A nanobody against Vibrio N-acetylmuramic acid 6-phosphate etherase

The surface this nanobody covers on Vibrio N-acetylmuramic acid 6-phosphate etherase is made of helices and their neighboring loops, with both hydrophobic and polar side chains. Every structure and outcome here is a computed estimate, and nothing has been measured.

Target sequence: MANDALLSALSHIVSKEQELNDLEQHFQSPKPHHKAENEQEKLKKRAVRIVMQATDCDTQTAQSLLQECGYSAKVAILMLLTGVDADLAKEKLSESDGVLHKVIKDQ

Starting nanobody: QVQLVESGGGLVQAGDSLTLSCAASGRPSRSSPTGWFRQHPGKEREFVASIIALTGFTYYADSVKGRFTISRDDVKNMVYLQMNSLKPEDTAVYYCAAEAPGPHYYSEKYYDYWGQGTQVTVSS

Computed backbone of the complex, before any changes:
Amino acid sequence: MANDALLSALSHIVSKEQELNDLEQHFQSPKPHHKAENEQEKLKKRAVRIVMQATDCDTQTAQSLLQECGYSAKVAILMLLTGVDADLAKEKLSESDGVLHKVIKDQ
Amino acid sequence: QVQLVESGGGLVQAGDSLTLSCAASGRPSRSSPTGWFRQHPGKEREFVASIIALTGFTYYADSVKGRFTISRDDVKNMVYLQMNSLKPEDTAVYYCAAEAPGPHYYSEKYYDYWGQGTQVTVSS
């Protein structure tokens, strides 16, 4: 039961790996000018969608945790699935070279 | 909308074991912690244990770690608290709670739904 649910969550995360990487790189880069602000809002909505899909949480929860962690979808997903706070989630993610499913599998 | 009902409390002697059950009508989010809290006479509620259904990860207060085990049954929509090696200090009203965000599993103010509680009394 727990292994099947965890495997399902990991499979979903792997299938979204490229989109997660793209969002991570975007939100950790400097933001240039006002046209990027419109793209920023679209990307925030995509981040909310991915967090909801990976964790089956509601929109308000996804938005709140994304704001708490600087809109890193990987960090928010890790916080939701493992219960660790943003700082510890970032540390664990860094130790796995940014590979979210490895962090979740090792938990 | 979730409704929670605890059962299984009672009077036991120190060293005994007891299992509490929490039945949910409605379906709590599988990524949200479901947990147990307890309230000692004259004190504020304190965290006991929580579980995240989607991953099976569990968390325990230091005072119960190694003695208590939280578990769940997704099909029956039930959460259990197995309490072993009970001590008089475990005497409290035990509450089931649901729908906190993941990192706030230990904080009662973030849980949206609560049961009415079940009394556990451990005599020396």

Numbering is sequential along each chain, with no antibody scheme applied. All swaps are in the binder's loops, CDR1 to CDR3, and each step modifies the running best.

The first step swaps serine 29 to aspartate and serine 31 to leucine in CDR1, and threonine 55 to isoleucine in CDR2. The old residues hydrogen-bond to the target backbone at Asp56, Thr55 and Leu81, respectively. The predicted interface is far less stable, with no reliable pose. Losing these hydroxyls may leave backbone groups without partners.

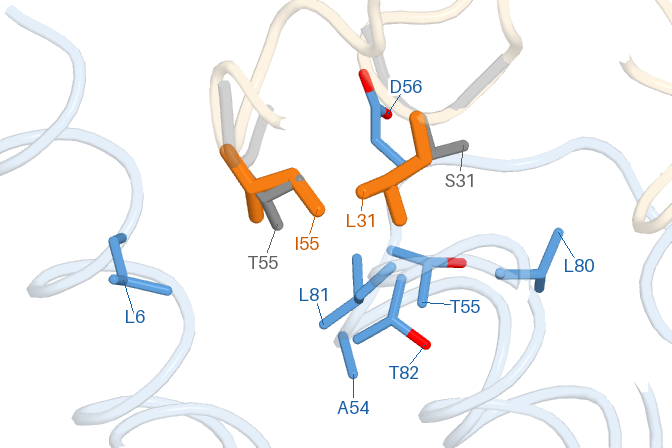
Serine 31 to leucine and threonine 55 to isoleucine, overlaid on the earlier pose near target Thr55, Asp56 and Leu81, with old side chains gray, new ones orange and target residues blue. These views use one predicted model apiece and draw its polar contacts as dashes; the discussion ignores those that don't recur across predictions.

Step two changes isoleucine 52 to proline and phenylalanine 57 to leucine, both CDR2 residues resting on target Thr82, and histidine 104 to alanine, where CDR3 grazes target Glu68. The set is predicted to fall far below the running best. Its placement is uncertain, though proline could plausibly distort CDR2.

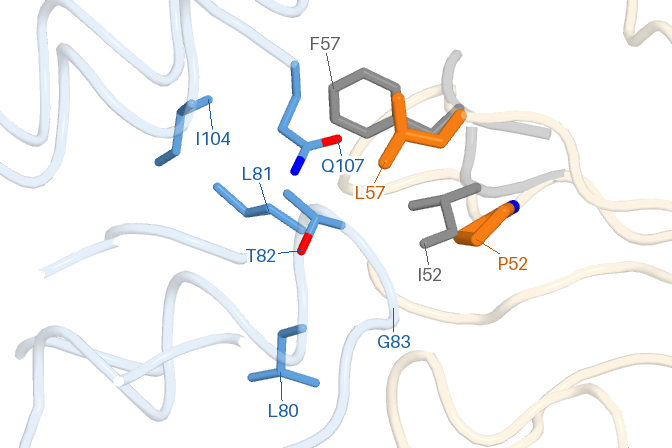
Phenylalanine 57 to leucine and isoleucine 52 to proline, overlaid on the earlier pose near target Thr82 and Gln107.

Step three combines serine 31 to leucine, phenylalanine 57 to histidine and proline 103 to asparagine. The originals meet the target at Thr55, at Thr82 and Gln107, and at Leu65 and Met79, respectively. Modelled binding is greatly diminished, and no clear complex emerges. Polar replacements may suit the hydrophobic contacts poorly.

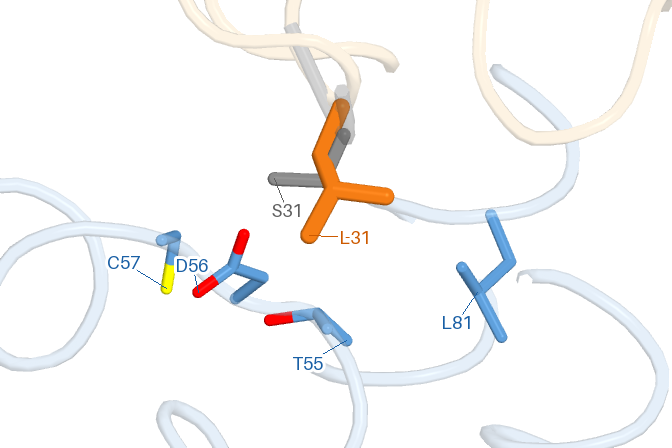
Serine 31 to leucine near target Thr55 and Asp56.

Step four swaps leucine 54 to valine, phenylalanine 57 to tyrosine and proline 103 to aspartate, at positions lying against target Leu81, Thr82 and Met79, respectively. Together they badly hurt predicted binding. The pose is unresolved, but a charge beside the target's hydrophobic Leu65 and Met79 could be costly.

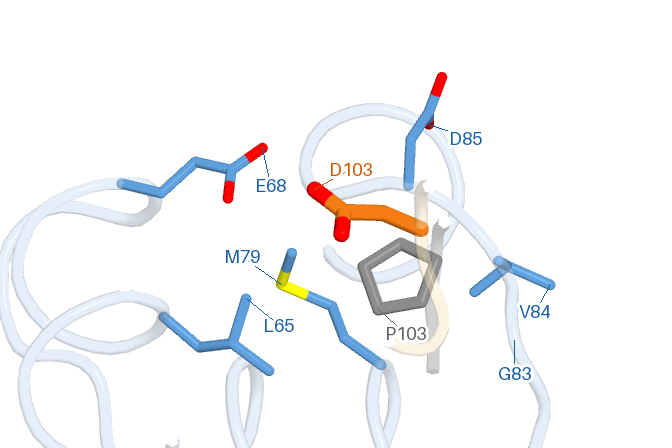
Proline 103 to aspartate, overlaid on the earlier pose near target Leu65, Glu68 and Met79.

Step five changes isoleucine 52 to valine, glycine 102 to leucine and proline 103 to asparagine. The isoleucine contacts target Thr82, the glycine skims target Met79, Leu80 and Gly83, and the proline covers target Leu65 and Met79. This complex is expected to bind far less tightly than the running best and has no dependable pose. Replacing glycine and proline together may reshape CDR3.

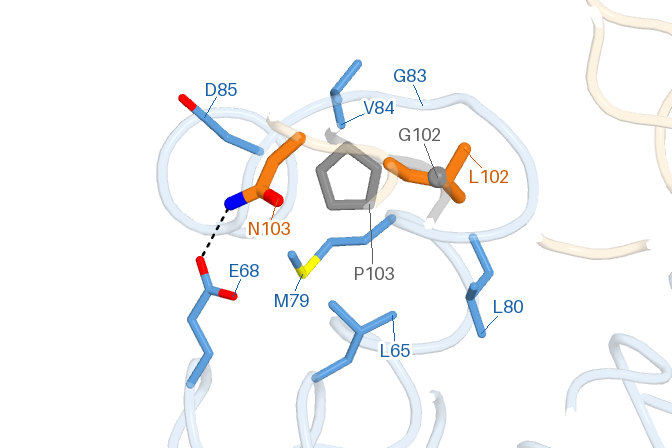
Proline 103 to asparagine and glycine 102 to leucine near target Leu65, Met79 and Leu80.

Step six makes a lone swap, isoleucine 52 to glycine, removing a side chain that leans on target Thr82. The modelled interface is much less stable and cannot be placed reliably. The isoleucine probably supplies needed packing, supports the shape of CDR2, or both.

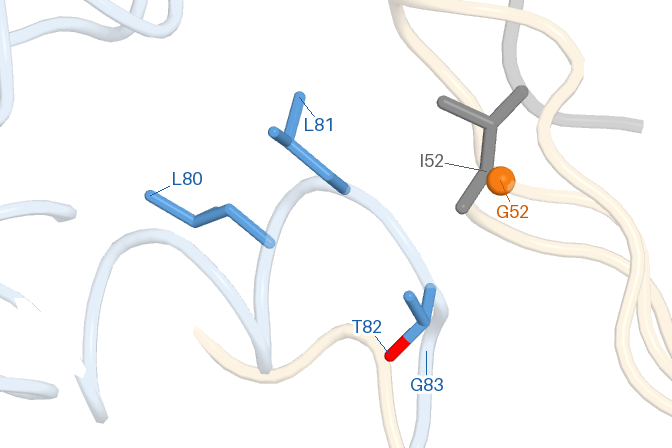
Isoleucine 52 to glycine near target Leu81 and Thr82.

Step seven swaps arginine 30 to leucine, serine 31 to asparagine and leucine 54 to isoleucine. The arginine brushes target Ala5, the serine bonds to the backbone of target Thr55, and the leucine contacts target Leu81. The set is predicted to outperform the running best and replaces it. Binder Leu30 packs against target Ala5, and binder Asn31 keeps the hydrogen bond while also reaching target Asp56 and Leu81. Binder Ile54 spans target Ala5, Leu6 and Leu81. Elsewhere, binder Pro103 gains target Leu80 and binder Ser29 loses its hydrogen bond. Broader hydrophobic packing may explain the gain, though no single swap can be credited.

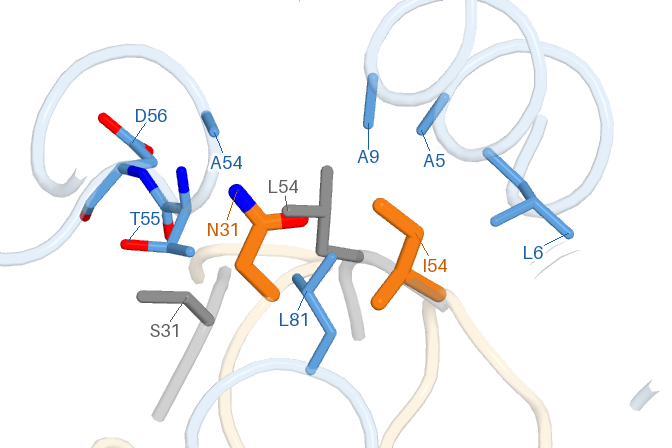
Leucine 54 to isoleucine and serine 31 to asparagine near target Ala5, Leu6, Thr55 and Leu81.

Step eight changes isoleucine 52 to leucine, isoleucine 54 to leucine and proline 101 to glutamate. Both isoleucines now touch target Leu81, and the proline sits on target Thr61. Predicted binding drops sharply, leaving no trustworthy pose. Altered side-chain branching or a new charge in CDR3 could be responsible.

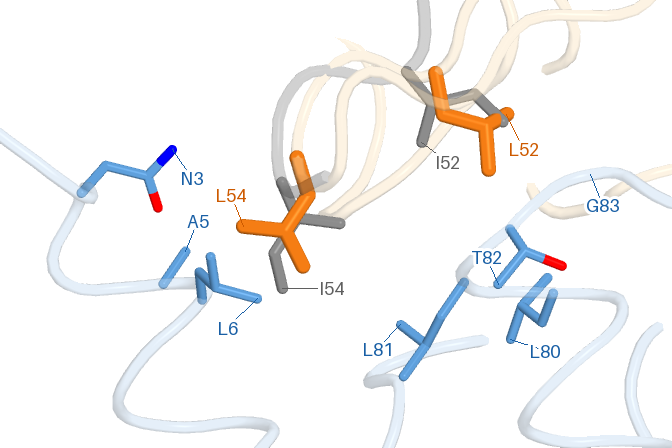
Isoleucines 54 and 52 to leucine near target Leu6, Leu81 and Thr82.

Step nine pairs leucine 30 to serine with isoleucine 54 to phenylalanine. Both old residues contact target Ala5, and the isoleucine also meets target Leu6 and Leu81. The pair does great harm to modelled binding, and the pose is uncertain. The ring may be too bulky for this hydrophobic patch.

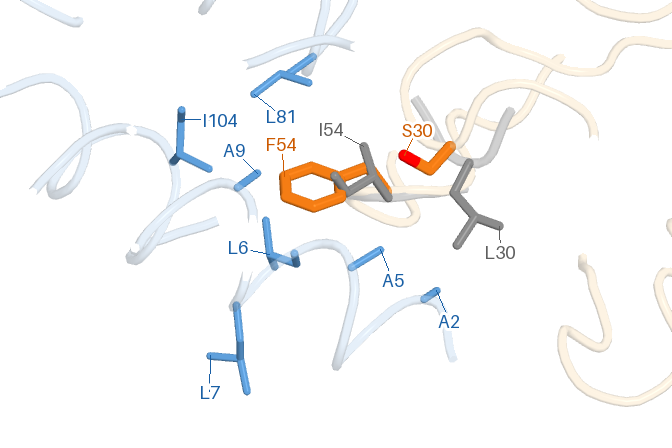
Isoleucine 54 to phenylalanine and leucine 30 to serine, overlaid on the earlier pose near target Ala5, Leu6 and Leu81.

Step ten swaps serine 29 to proline, at the fringe of target Asp56, and phenylalanine 57 to isoleucine, against target Thr82 and Gln107. The complex is predicted to bind more tightly and becomes the running best. Both new residues keep the same neighbors, while binder His104 gains a hydrogen bond to target Glu68 and binder Leu30 eases off target Ala5. A stiffer CDR1 or a more compact residue 57 may let the binder settle differently.

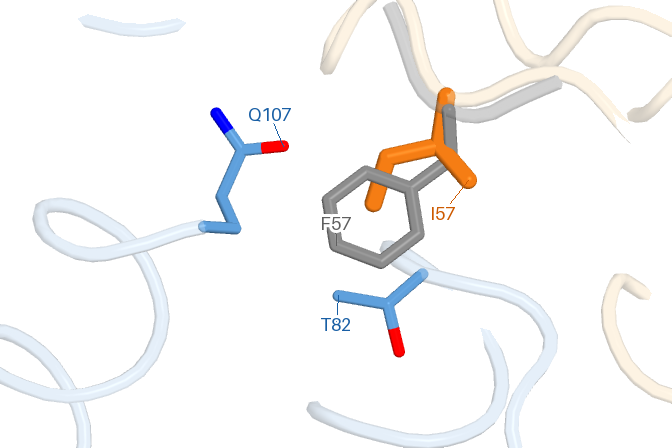
Phenylalanine 57 to isoleucine near target Thr82 and Gln107.

Step eleven returns leucine 30 to arginine, where the leucine now only grazes target Ala5. The computed interface is more stable, so this swap is carried forward. The arginine lightly touches target Asp56, Cys57 and Asp58. Binder Tyr105 gains packing against target Gly83, while binder Asn31 loses its bond and packing with target Thr55. Attraction to the two aspartates may help, although such faint contacts leave the cause unsettled.

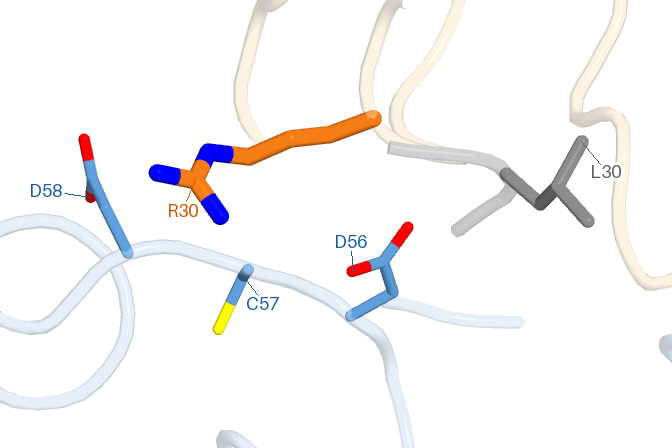
Leucine 30 to arginine near target Asp56, Cys57 and Asp58, with the old binder overlaid on the new pose.

Step twelve changes glycine 102 to tyrosine, where CDR3 skims target Met79, Leu80 and Gly83. The variant is predicted to underperform the running best by a wide margin. The tyrosine packs against target Leu65 and binder Asn31 regains target Thr55, but binder Pro101 leaves target Thr61. The loop may need glycine's small size or backbone freedom, so an added contact need not be a gain.

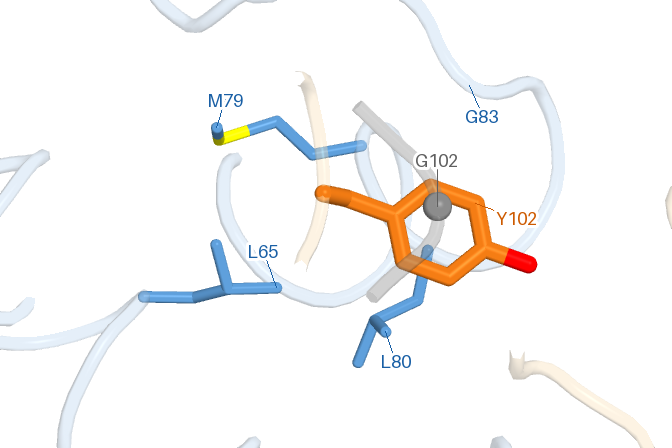
Glycine 102 to tyrosine near target Leu65, Met79, Leu80 and Gly83.

Step thirteen swaps isoleucine 52 to threonine, alanine 53 to histidine and tyrosine 59 to leucine. The isoleucine covers target Leu81 and Thr82, the alanine has no consistent partner, and the tyrosine bonds to the backbone of target Thr82. Expected binding is much weaker, with no settled pose. Leucine cannot make that bond, and threonine offers less hydrophobic surface.

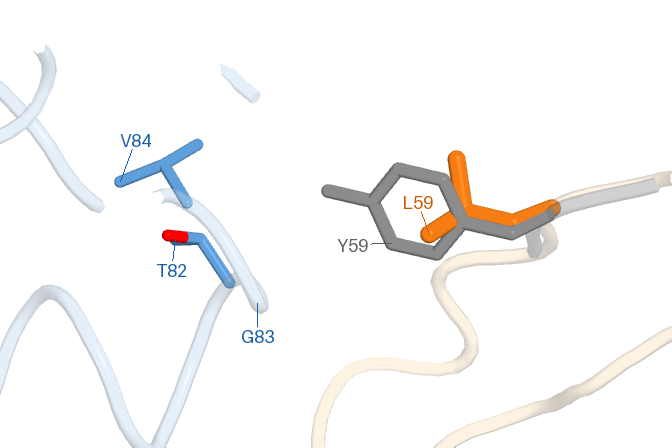
Tyrosine 59 to leucine, overlaid on the earlier pose near target Thr82, Gly83 and Val84.

Step fourteen changes isoleucine 54 to threonine, threonine 55 to serine and tyrosine 105 to asparagine. The first two old residues meet target Leu81, and the tyrosine lies over target Gly83. The swaps severely hurt predicted binding, and no reliable arrangement appears. Each removes nonpolar surface, which probably weakens packing.

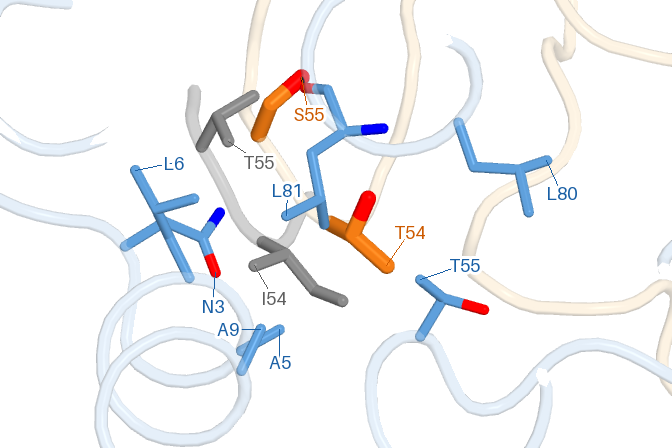
Isoleucine 54 to threonine and threonine 55 to serine near target Ala5, Leu6 and Leu81.

Step fifteen combines isoleucine 54 to phenylalanine, isoleucine 57 to leucine and tyrosine 59 to tryptophan, at positions touching target Leu81, Thr82 and Gly83, respectively. The modelled complex binds far less tightly than the running best and lacks a convincing pose. Larger rings may crowd the site, and the tyrosine's hydroxyl is gone.

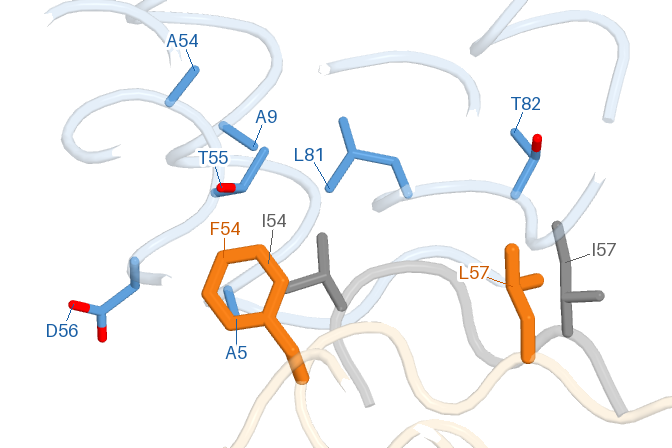
Isoleucine 54 to phenylalanine and isoleucine 57 to leucine near target Ala5, Leu81 and Thr82.

Step sixteen swaps threonine 55 to valine, proline 103 to methionine and tyrosine 105 to aspartate. The threonine bonds to the backbone of target Leu81, while the other two cover target Met79 and Gly83, respectively. The predicted interface is far less stable and its geometry unclear. Valine mimics threonine's shape without its hydroxyl, one possible cost alongside the CDR3 changes.

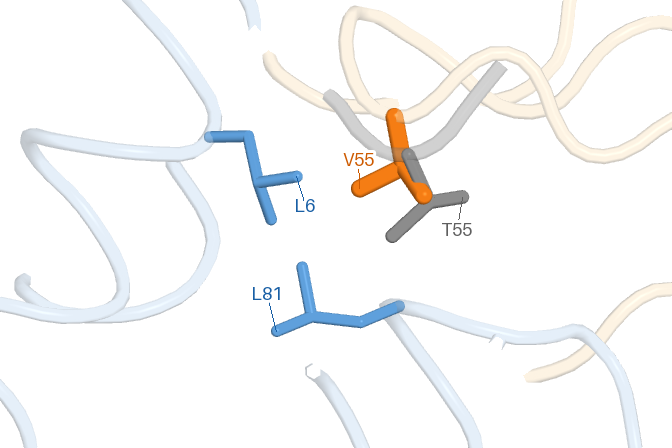
Threonine 55 to valine, overlaid on the earlier pose near target Leu6 and Leu81.

Step seventeen changes asparagine 31 to arginine, isoleucine 52 to leucine and glycine 102 to serine. The asparagine has a backbone hydrogen bond with target Asp56, the isoleucine contacts target Leu81 and Thr82, and the glycine skirts target Leu80. The set is predicted to trail the running best badly. Without a credible pose, the contacts cannot explain why.

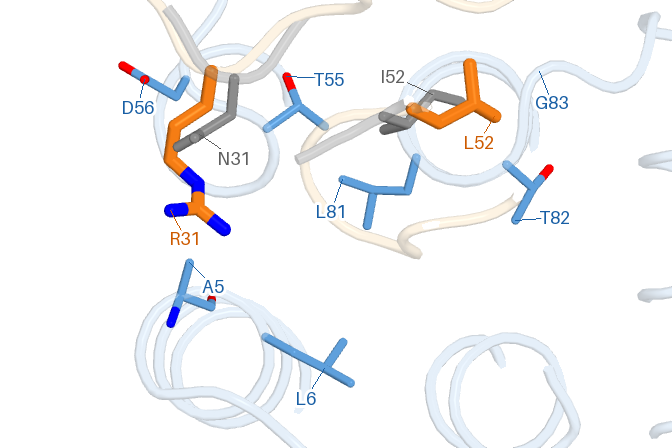
Isoleucine 52 to leucine and asparagine 31 to arginine, overlaid on the earlier pose near target Asp56, Leu81 and Thr82.

The overall best is the design from step eleven, which differs from the start by Pro29, Asn31, Ile54 and Ile57. It is predicted to bind far better than the start, with moderate confidence in its interface.

Final nanobody: QVQLVESGGGLVQAGDSLTLSCAASGRPPRNSPTGWFRQHPGKEREFVASIIAITGITYYADSVKGRFTISRDDVKNMVYLQMNSLKPEDTAVYYCAAEAPGPHYYSEKYYDYWGQGTQVTVSS

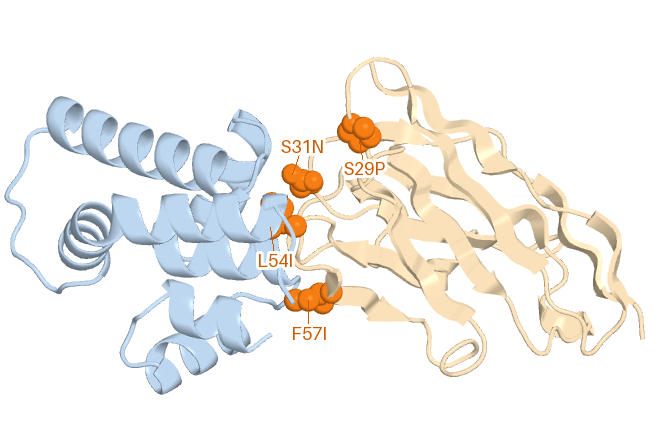
The whole final complex, with the target pale blue, the binder pale orange and side chains that differ from the start as orange spheres.

The predictions favor a binder whose CDR2 grips the target from Leu81 to Gly83. Binder positions 52, 54 and 57 do best with isoleucine, with position 54 also reaching target Ala5 and Leu6, while the hydroxyl-bearing Thr55 and Tyr59 bond to the target backbone. In CDR3, the favored arrangement has Pro101 and Pro103 flanking Gly102 and covering target Thr61, Leu65 and Met79, with His104 bonding to target Glu68 and Tyr105 over target Gly83. In CDR1, it places Asn31 at target Asp56 and Arg30 beside the acidic loop.

The clearest things to avoid are stripping the side chain from binder position 52 and putting a large ring at 102, since each was tested alone. The predictions also disfavor phenylalanine at 54, losing the hydroxyl at 55 or 59, and acidic residues at 101, 103 or 105, though those swaps were only tried alongside others.